The target was the toxin CcdB, with this sequence: MARFDVFLGSGNAPYLLDVQANELSDLNTRVVVPLIPVSEAPKPAQALNPIFKVDGAQCVMVTQYLAAIPAKTLKKATCSLADRRDEITAALDLLFFGF

The starting binder was an antibody Fv, numbered sequentially along each chain: VH: DVQLQESGPSLVKPSQTLSLTCSVTGDSIINRSWSWIRKFPGNRLEYMGYVFIFGNTLYNPSLKSRISITRDTSKNQYYLDLNSVTTEDTATYYCANYSGEYWGQGTLVTVSA VL: DIVLTQSPATLSVTPGNSVSLSCRASQSVDNWFHWYQQKSHESPRLLIKYASELASGIPSRFSGSGSGTDFTLSINSVETEDFGMYFCQQFDINSSTFGGGTKLEIK

In silico complex, binder last:
């Protein structure tokens, strides 16, 4: 698994976006952020909650709901958002540093 | 076809906790985000709170100290607990999904001594 | 909190005529905004979602317009089943609020 990989969550949604640095891949936990279909998500805030297309659906990255989960619960990635890394890292920077 | 049904007491005494159940059929509650809304005498609607698809909640700030919304996925139910009620909490209580497409029929709860 | 102001409070109309109901938000809500109808002794019914999208099963005589702070619900050729209360709802990041409602009644 790699940073910016997207995994299926429980049920139909949410998806889980892996945001943990690859240098920390030997830990038994991964930090993930939910990717939630727009119809089921809180209203997105500016740069904090960017929207990505995942499996044909518009999903909100709900950055403020990040969580650590056991690494072994992350199975096969469905896709990667590595090509959108600048938006993802900007959202995390906004959450942690305000800018 | 998704259907919602409120259940619980119709009369609660002041200072007690109001507890309501929403029973959902036609979909699993883990697939959607859910809400509680109430309608006061005089036709004023108030959003009370949401429980989102991954379990986090968002509460109306005016209720934040008194409200709890929880889920039981094995029973396909979600719940409202409103603590320390007063007569001002007399209202018709609705469960609904977050996007507002499906509503329960509503249950009148009267708070009186 | 974002305040939604609906006007008029009451609107009297003869069936067959067209009407518009207004909802103004105290801050921009972009298009995160819904319209509902509620008849006596019934639950609210979603009419318009995201300011302008007609909800499933709603007749095309209903339409919504606006974005930001000014929103309008239009009913072309009002029918007798359309009388009742109409509410707007907005979604903010931290909360949601409803407008005070507009009563649509027979003239």

Nothing was measured in a lab, so every structure and every effect on binding here is a prediction.

The first mutant combined heavy-chain Ile30→Glu with light-chain Tyr50→Phe and Asp92→Tyr. Ile30 had rested against target Gly11, while Tyr50 grazed target Val38 and Ser39, and Asp92 grazed target Lys43. In complex with CcdB, this was predicted to be a strongly affinity-reducing change, so the starting design remained the baseline. No reliable pose emerged to show which mutation was responsible.

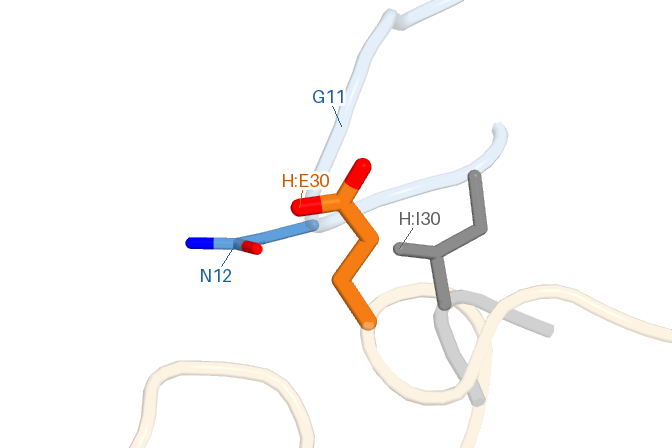
Heavy-chain Ile30→Glu near target Gly11 and Asn12, with the old side chain in gray, the new one in orange and target residues in blue. Throughout, dashed lines are the polar contacts of just the one model drawn; the text goes by what most predictions agree on, which may be fewer bonds.

Next came heavy-chain Ile53→Leu with light-chain Val29→Trp and Tyr50→Val. Ile53 had packed against target Ile36, while Val29 brushed target Lys43 and Tyr50 brushed target Val38 and Ser39. The set seemed to diminish predicted affinity sharply and was dropped. The complex could not be modelled with confidence, leaving the cause open.

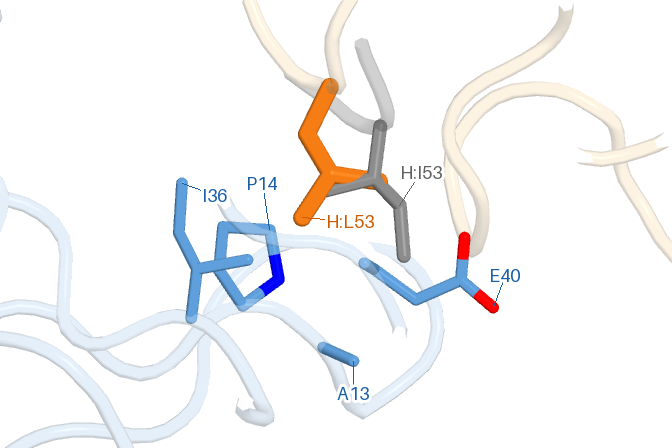
Heavy-chain Ile53→Leu near target Ala13, Pro14, Ile36 and Glu40.

Another mutant carried heavy-chain Ile30→Glu and Tyr98→Phe with light-chain Ile93→Arg. The two isoleucines had contacted target Gly11 and Ala45, respectively. Tyr98 had lain against target Glu40 and Ala41, hydrogen-bonding to the latter's backbone. In predicted binding, the mutant was superior to the baseline and replaced it.

Phe98 gave up the hydrogen bond but extended its packing to target Pro42, a plausible match for a nonpolar ring. Arg93 still met target Ala45, and Glu30 only skimmed target Asn12. Elsewhere, light-chain Phe91 gained a backbone-to-backbone hydrogen bond with target Lys43, while light-chain Trp32 lost target Val38. No single mutation could take the credit.

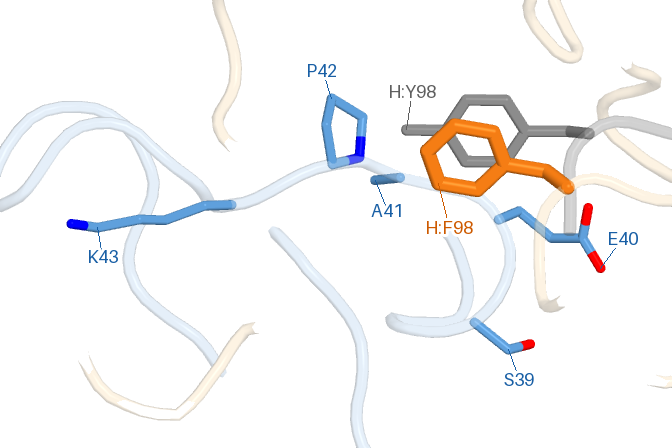
Heavy-chain Tyr98→Phe beside target Ser39 through Lys43.

Heavy-chain Asn56→Leu and Ser99→Val were then tried with light-chain Phe91→Asn. Asn56 had packed against and hydrogen-bonded to target Tyr65, Ser99 had contacted target Ser39, and Phe91 had made the backbone bond to target Lys43. Placed in the baseline, these mutations shifted computed binding unfavorably and were not kept. The packing and the backbone bond survived, but leucine's side chain could not hydrogen-bond to Tyr65, which may have accounted for part of the loss.

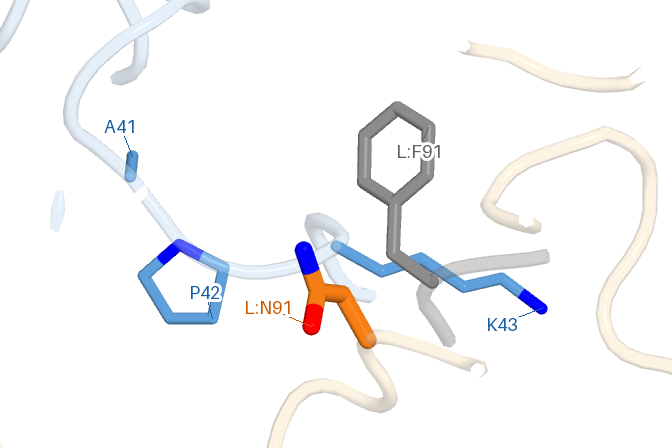
Light-chain Phe91→Asn beside target Ala41, Pro42 and Lys43.

The next mutant grouped heavy-chain Ser33→Val and Asn56→Leu with light-chain Asp30→Glu. Ser33 had hydrogen-bonded to target Glu40 through both backbone and side chain, Asn56 had bonded to target Tyr65, and Asp30 had formed a salt bridge with target Lys43. Introducing the set greatly lowered predicted affinity, and the baseline stood. There was no trustworthy pose, though replacing hydrogen-bonding side chains with hydrocarbon was a plausible cost.

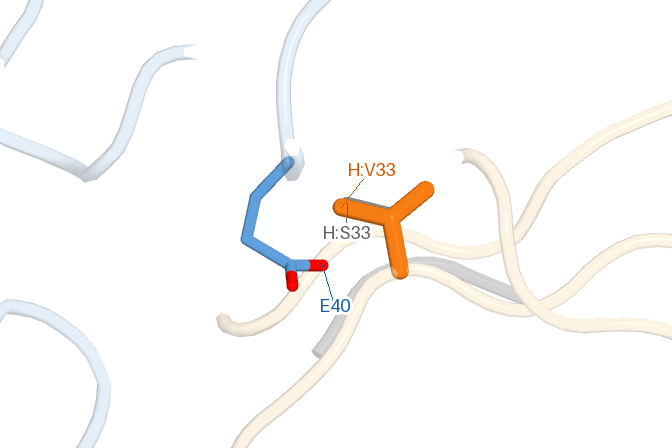
Heavy-chain Ser33→Val beside target Glu40, laid onto the baseline's pose.

Light-chain Tyr50→Ile was tested alone. The tyrosine had made only glancing contact with target Val38 and Ser39. With this mutation, the binder was predicted to rank far below the baseline, so tyrosine stayed. Isoleucine found no consistent contact with CcdB, but losing so light a touch hardly explained so large a drop. The tyrosine may have helped support the neighboring binding loops.

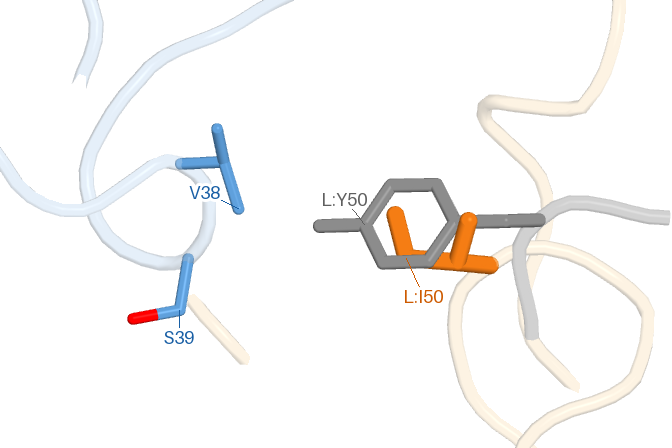
Light-chain Tyr50→Ile near target Val38 and Ser39.

Heavy-chain Arg32→Asn, Phe52→Gly and Phe54→Leu followed. Arg32 had formed a salt bridge with target Glu40. Both phenylalanines had pressed on target Ile36 and Tyr65, with Phe52 also reaching target Ala41 and Phe54 reaching target Asn12 and Pro34. The change was computed to be severely affinity-reducing and was discarded. No dependable pose resulted, but removing a charge pair and much of the aromatic packing probably left too little to hold this patch.

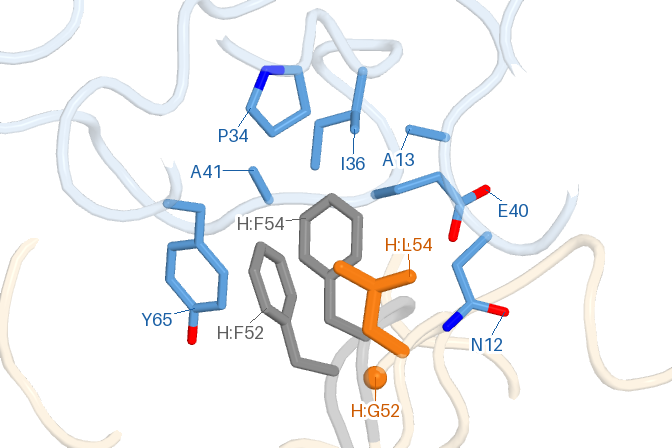
Heavy-chain Phe54→Leu and Phe52→Gly near target Pro34, Ile36, Ala41 and Tyr65, laid onto the baseline's pose.

Heavy-chain Phe52→Tyr added a hydroxyl to the ring that had sat against target Ile36, Ala41 and Tyr65. It seemed to leave predicted affinity about intact, and the baseline kept phenylalanine. Tyrosine held the same partners and added target Pro42. Light-chain Trp32 regained target Val38, while light-chain Phe91 lost its bond to target Lys43. The ring apparently did the work, with the hydroxyl tolerated but bringing no net gain.

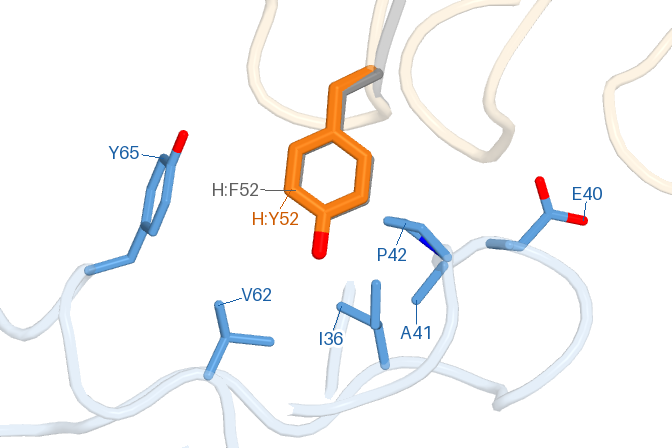
Heavy-chain Phe52→Tyr among target Ile36, Ala41, Pro42 and Tyr65.

Heavy-chain Tyr50→Trp was combined with light-chain Asp30→Phe and Phe91→Leu. This tyrosine had leaned on target Pro42, while Asp30 and Phe91 had held target Lys43 by a salt bridge and a backbone bond. In modelled binding, the mutant was far inferior to the baseline and was set aside. Its pose was uncertain. Phenylalanine could not replace aspartate's charge, and the larger tryptophan may have crowded the proline.

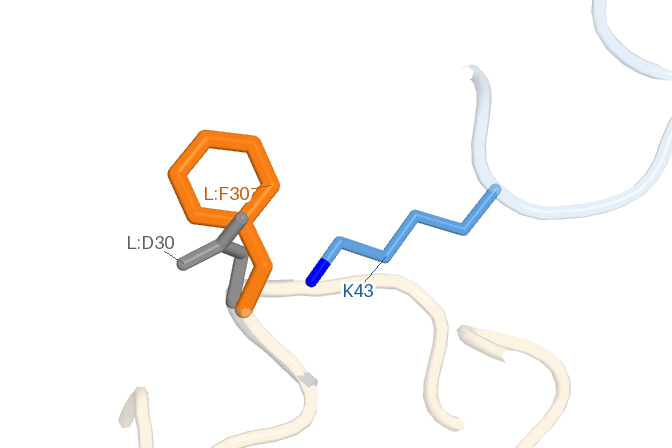
Light-chain Asp30→Phe beside target Lys43, laid onto the baseline's pose.

Then came heavy-chain Arg32→Ser and Phe98→Trp with light-chain Tyr50→Ala. Arg32 had paired with target Glu40, Phe98 had covered target Glu40 through Pro42, and Tyr50 had grazed target Val38 and Ser39. In the baseline, these mutations shifted predicted binding very unfavorably, and none was retained. No convincing complex emerged. Removing the salt bridge and the light-chain tyrosine could each have hurt, so tryptophan's own effect stayed unknown.

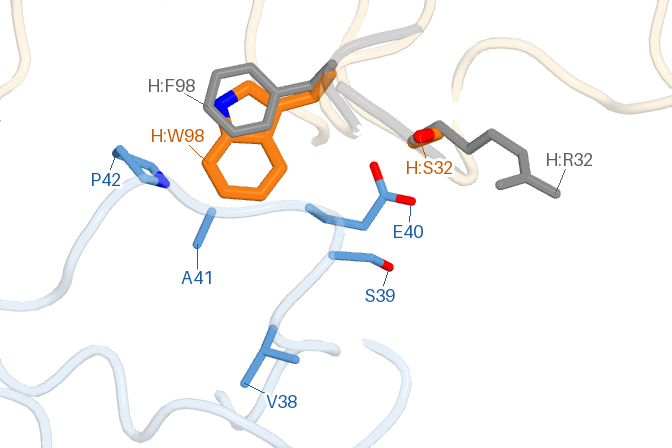
Heavy-chain Phe98→Trp and Arg32→Ser near target Val38 through Pro42, laid onto the baseline's pose.

Heavy-chain Glu30→Arg and Phe98→Tyr were joined by light-chain Arg93→Ala. Glu30 had skimmed target Asn12, Phe98 had lain along target Glu40 through Pro42, and Arg93 had contacted target Ala45. Introducing them lowered expected affinity, leaving the baseline in place. Arg30 only brushed target Ala13, and Tyr98 kept the packing without recovering its original hydrogen bond. Light-chain Trp32 regained target Val38, but Ala93 lost target Ala45 and merely grazed target Pro42 and Lys43. Its shorter reach may have contributed.

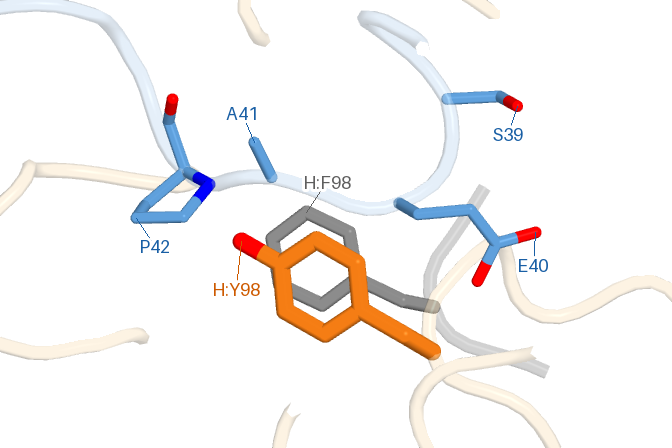
Heavy-chain Phe98→Tyr beside target Ser39 through Pro42.

Heavy-chain Asn56→Glu altered the residue that had packed against and hydrogen-bonded to target Tyr65. With this single mutation, the binder was predicted to rank far above the baseline, and it became the new one. Glu56 kept both interactions, and the backbone of heavy-chain Ile53 gained a hydrogen bond to target Asn12. The longer side chain and its carboxylate may have met the tyrosine hydroxyl more favorably and let the loop settle, although the contacts only partly explained the size of the gain.

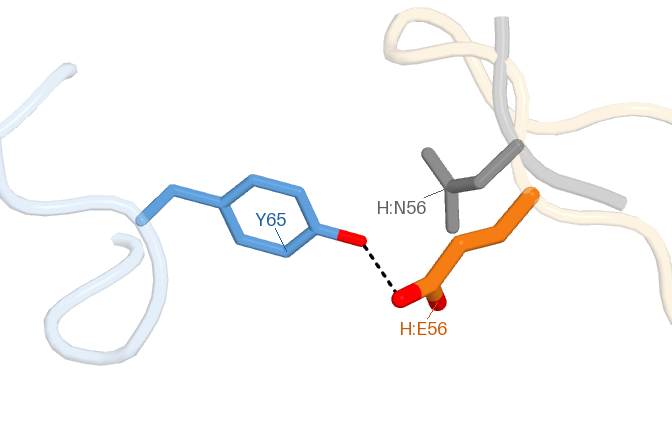
Heavy-chain Asn56→Glu beside target Tyr65.

Light-chain Val29→Trp, Trp32→Asp and Tyr50→Phe came next. Trp32 had spread across target Pro42, Lys43 and Pro44, while Val29 lightly touched target Lys43 and Tyr50 skimmed target Val38 and Ser39. This was modelled as a heavily affinity-reducing change and was rejected. The pose was unresolved, but a small, charged aspartate was probably a poor substitute for a broad ring against prolines.

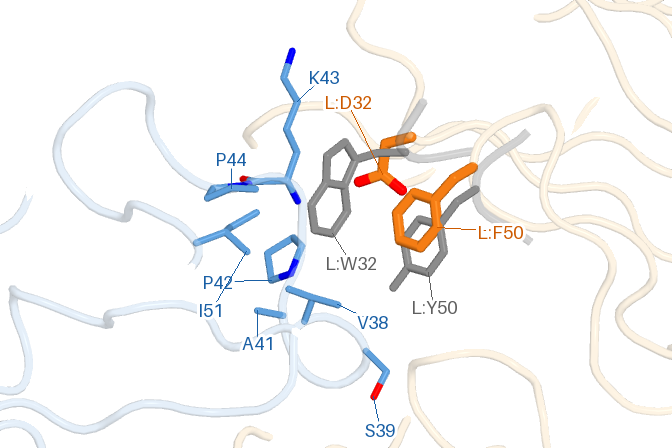
Light-chain Trp32→Asp and Tyr50→Phe near target Val38, Ser39 and Pro42 through Pro44, laid onto the baseline's pose.

Another mutant put heavy-chain Phe98→Gly with light-chain Ser28→Gly and Tyr50→Phe. Phe98 had packed along target Glu40 through Pro42, whereas Ser28 had just reached target Lys43 and Tyr50 had brushed target Val38 and Ser39. The combination appeared to diminish computed affinity greatly and went no further. It gave no reliable pose. Deleting the ring at heavy-chain 98 probably left a gap, and the glycines may have loosened their loops.

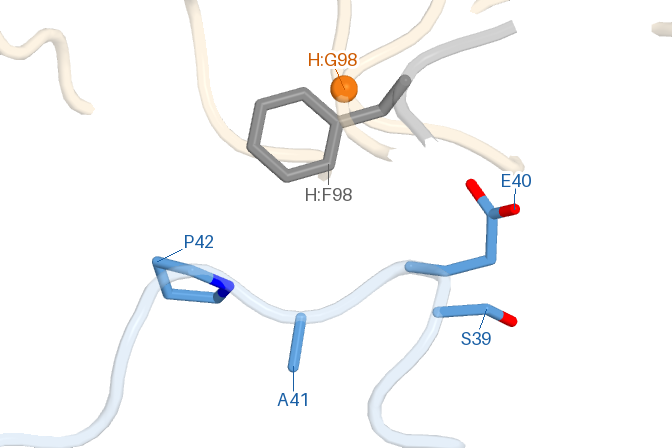
Heavy-chain Phe98→Gly beside target Ser39 through Pro42.

Heavy-chain Glu30→Pro was tried with light-chain Ser28→Gly and Tyr50→Asn. Each old residue had made only faint contact: Glu30 with target Gly11 and Asn12, Ser28 with target Lys43, and Tyr50 with target Val38 and Ser39. For binding CcdB, the mutant was predicted to be much inferior to the baseline, which stayed. Pro30 kept its faint contacts, but Gly28 and Asn50 had no steady partners. Heavy-chain Phe52 gained target Pro42, while light-chain Phe91 lost its bond to target Lys43. The tyrosine's removal was again a suspect, though not isolated here.

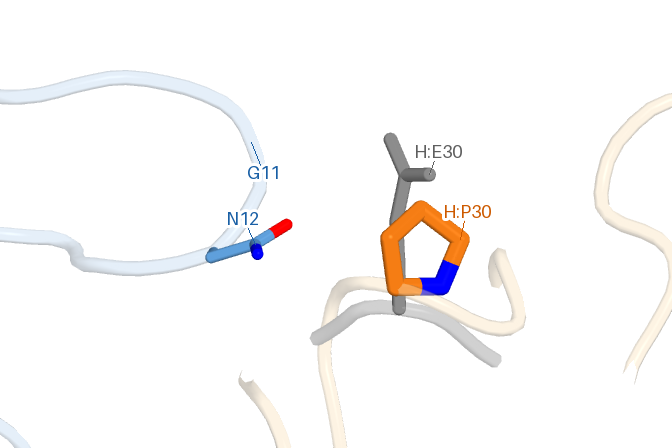
Heavy-chain Glu30→Pro near target Gly11 and Asn12.

Heavy-chain Phe54→Val and Glu56→Leu were grouped with light-chain Asp92→Ser. Phe54 had nestled among target Asn12, Ala13, Pro34, Ile36 and Tyr65, Glu56 had bonded to that tyrosine, and Asp92 had grazed target Pro42 and Lys43. Added to the baseline, the set shifted predicted binding steeply downward and was dropped. The binder could not be placed confidently. Valine was probably too small to fill the ring's place, and leucine could not keep the hydrogen bond.

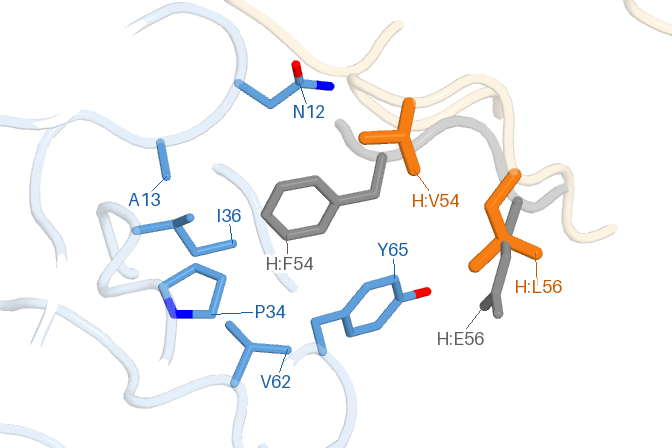
Heavy-chain Phe54→Val and Glu56→Leu near target Asn12, Pro34, Ile36 and Tyr65, laid onto the baseline's pose.

Heavy-chain Phe52→Leu and Phe98→Tyr came with light-chain Arg93→Trp. Phe52 had contacted target Ile36, Ala41 and Tyr65, Phe98 had covered target Glu40 through Pro42, and Arg93 had met target Ala45. Introducing these mutations lowered modelled affinity by a wide margin, so the baseline held.

Trp93 packed against target Pro42, Val62 and Tyr65 and bonded to the backbone of target Lys43. Tyr98 kept its packing, and heavy-chain Phe54 and light-chain Ser28 gained contacts too. However, Leu52 only grazed target Glu40 and Pro42, heavy-chain Arg32 lost its salt bridge to target Glu40, and heavy-chain Ile53 let go of target Asn12. The new contacts apparently could not make up for those lost.

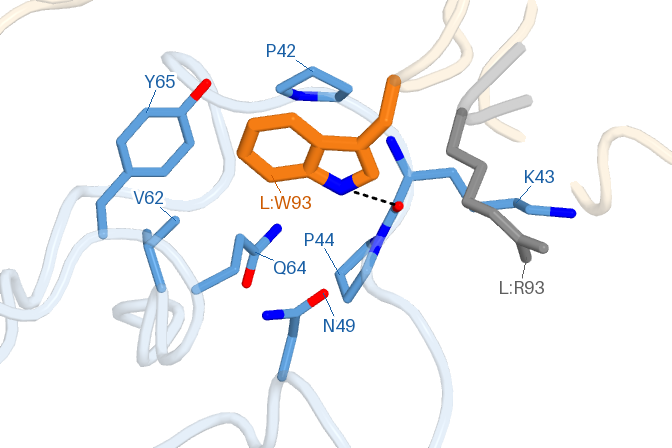
Light-chain Arg93→Trp among target Pro42, Lys43, Val62 and Tyr65.

Heavy-chain Glu30→Asp and Asn31→Gly were tested with light-chain Val29→Leu. Glu30 had brushed target Gly11 and Asn12, Asn31 had grazed target Gly11 and Glu40, and Val29 had just reached target Lys43. With these mutations, the binder was expected to rank below the baseline and was not adopted. Asp30 and Gly31 skimmed target Asn12, and Leu29 had no stable contact. Heavy-chain Phe52 gained target Pro42, but heavy-chain Phe54 lost target Ile36 and light-chain Phe91 lost its bond to target Lys43. Changes at the rim may thus have unsettled the center.

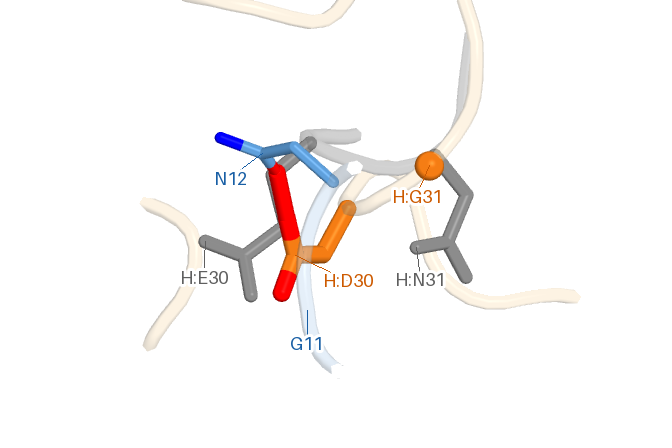
Heavy-chain Glu30→Asp and Asn31→Gly near target Gly11 and Asn12.

The best design overall carried heavy-chain Ile30→Glu, Asn56→Glu and Tyr98→Phe with light-chain Ile93→Arg, and was predicted to bind far better than the start. Its sequence was: VH: DVQLQESGPSLVKPSQTLSLTCSVTGDSIENRSWSWIRKFPGNRLEYMGYVFIFGETLYNPSLKSRISITRDTSKNQYYLDLNSVTTEDTATYYCANFSGEYWGQGTLVTVSA VL: DIVLTQSPATLSVTPGNSVSLSCRASQSVDNWFHWYQQKSHESPRLLIKYASELASGIPSRFSGSGSGTDFTLSINSVETEDFGMYFCQQFDRNSSTFGGGTKLEIK

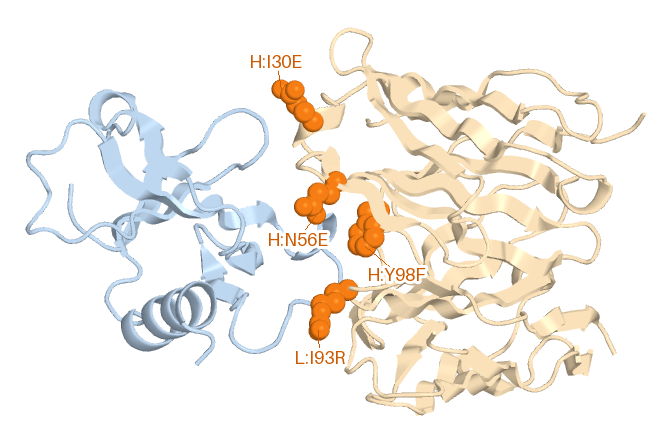
The whole final complex, with the target in pale blue, the binder in pale orange and the side chains that differ from the start as orange spheres.

Against CcdB, the predictions favored aromatic packing flanked by polar anchors. Heavy-chain Phe52 and Phe54 covered target Ile36 and Tyr65, with tyrosine about as good at position 52. Heavy-chain Phe98 and light-chain Trp32 lined target Glu40 through Pro44. The clearest single preference was for glutamate at heavy-chain 56, hydrogen-bonded to target Tyr65. The favored designs also met target Glu40 with a positive charge and a small hydroxyl, from heavy-chain Arg32 and Ser33, and target Lys43 with the negative charge of light-chain Asp30 and the backbone of light-chain Phe91. The long side chain of light-chain Arg93 reached target Ala45.

The predictions argued against shrinking those rings or making the polar anchors hydrophobic, although most of that evidence came from combined mutations. They also favored leaving light-chain Tyr50 alone: it scarcely touched the target, yet every mutant that replaced it was predicted to bind far worse.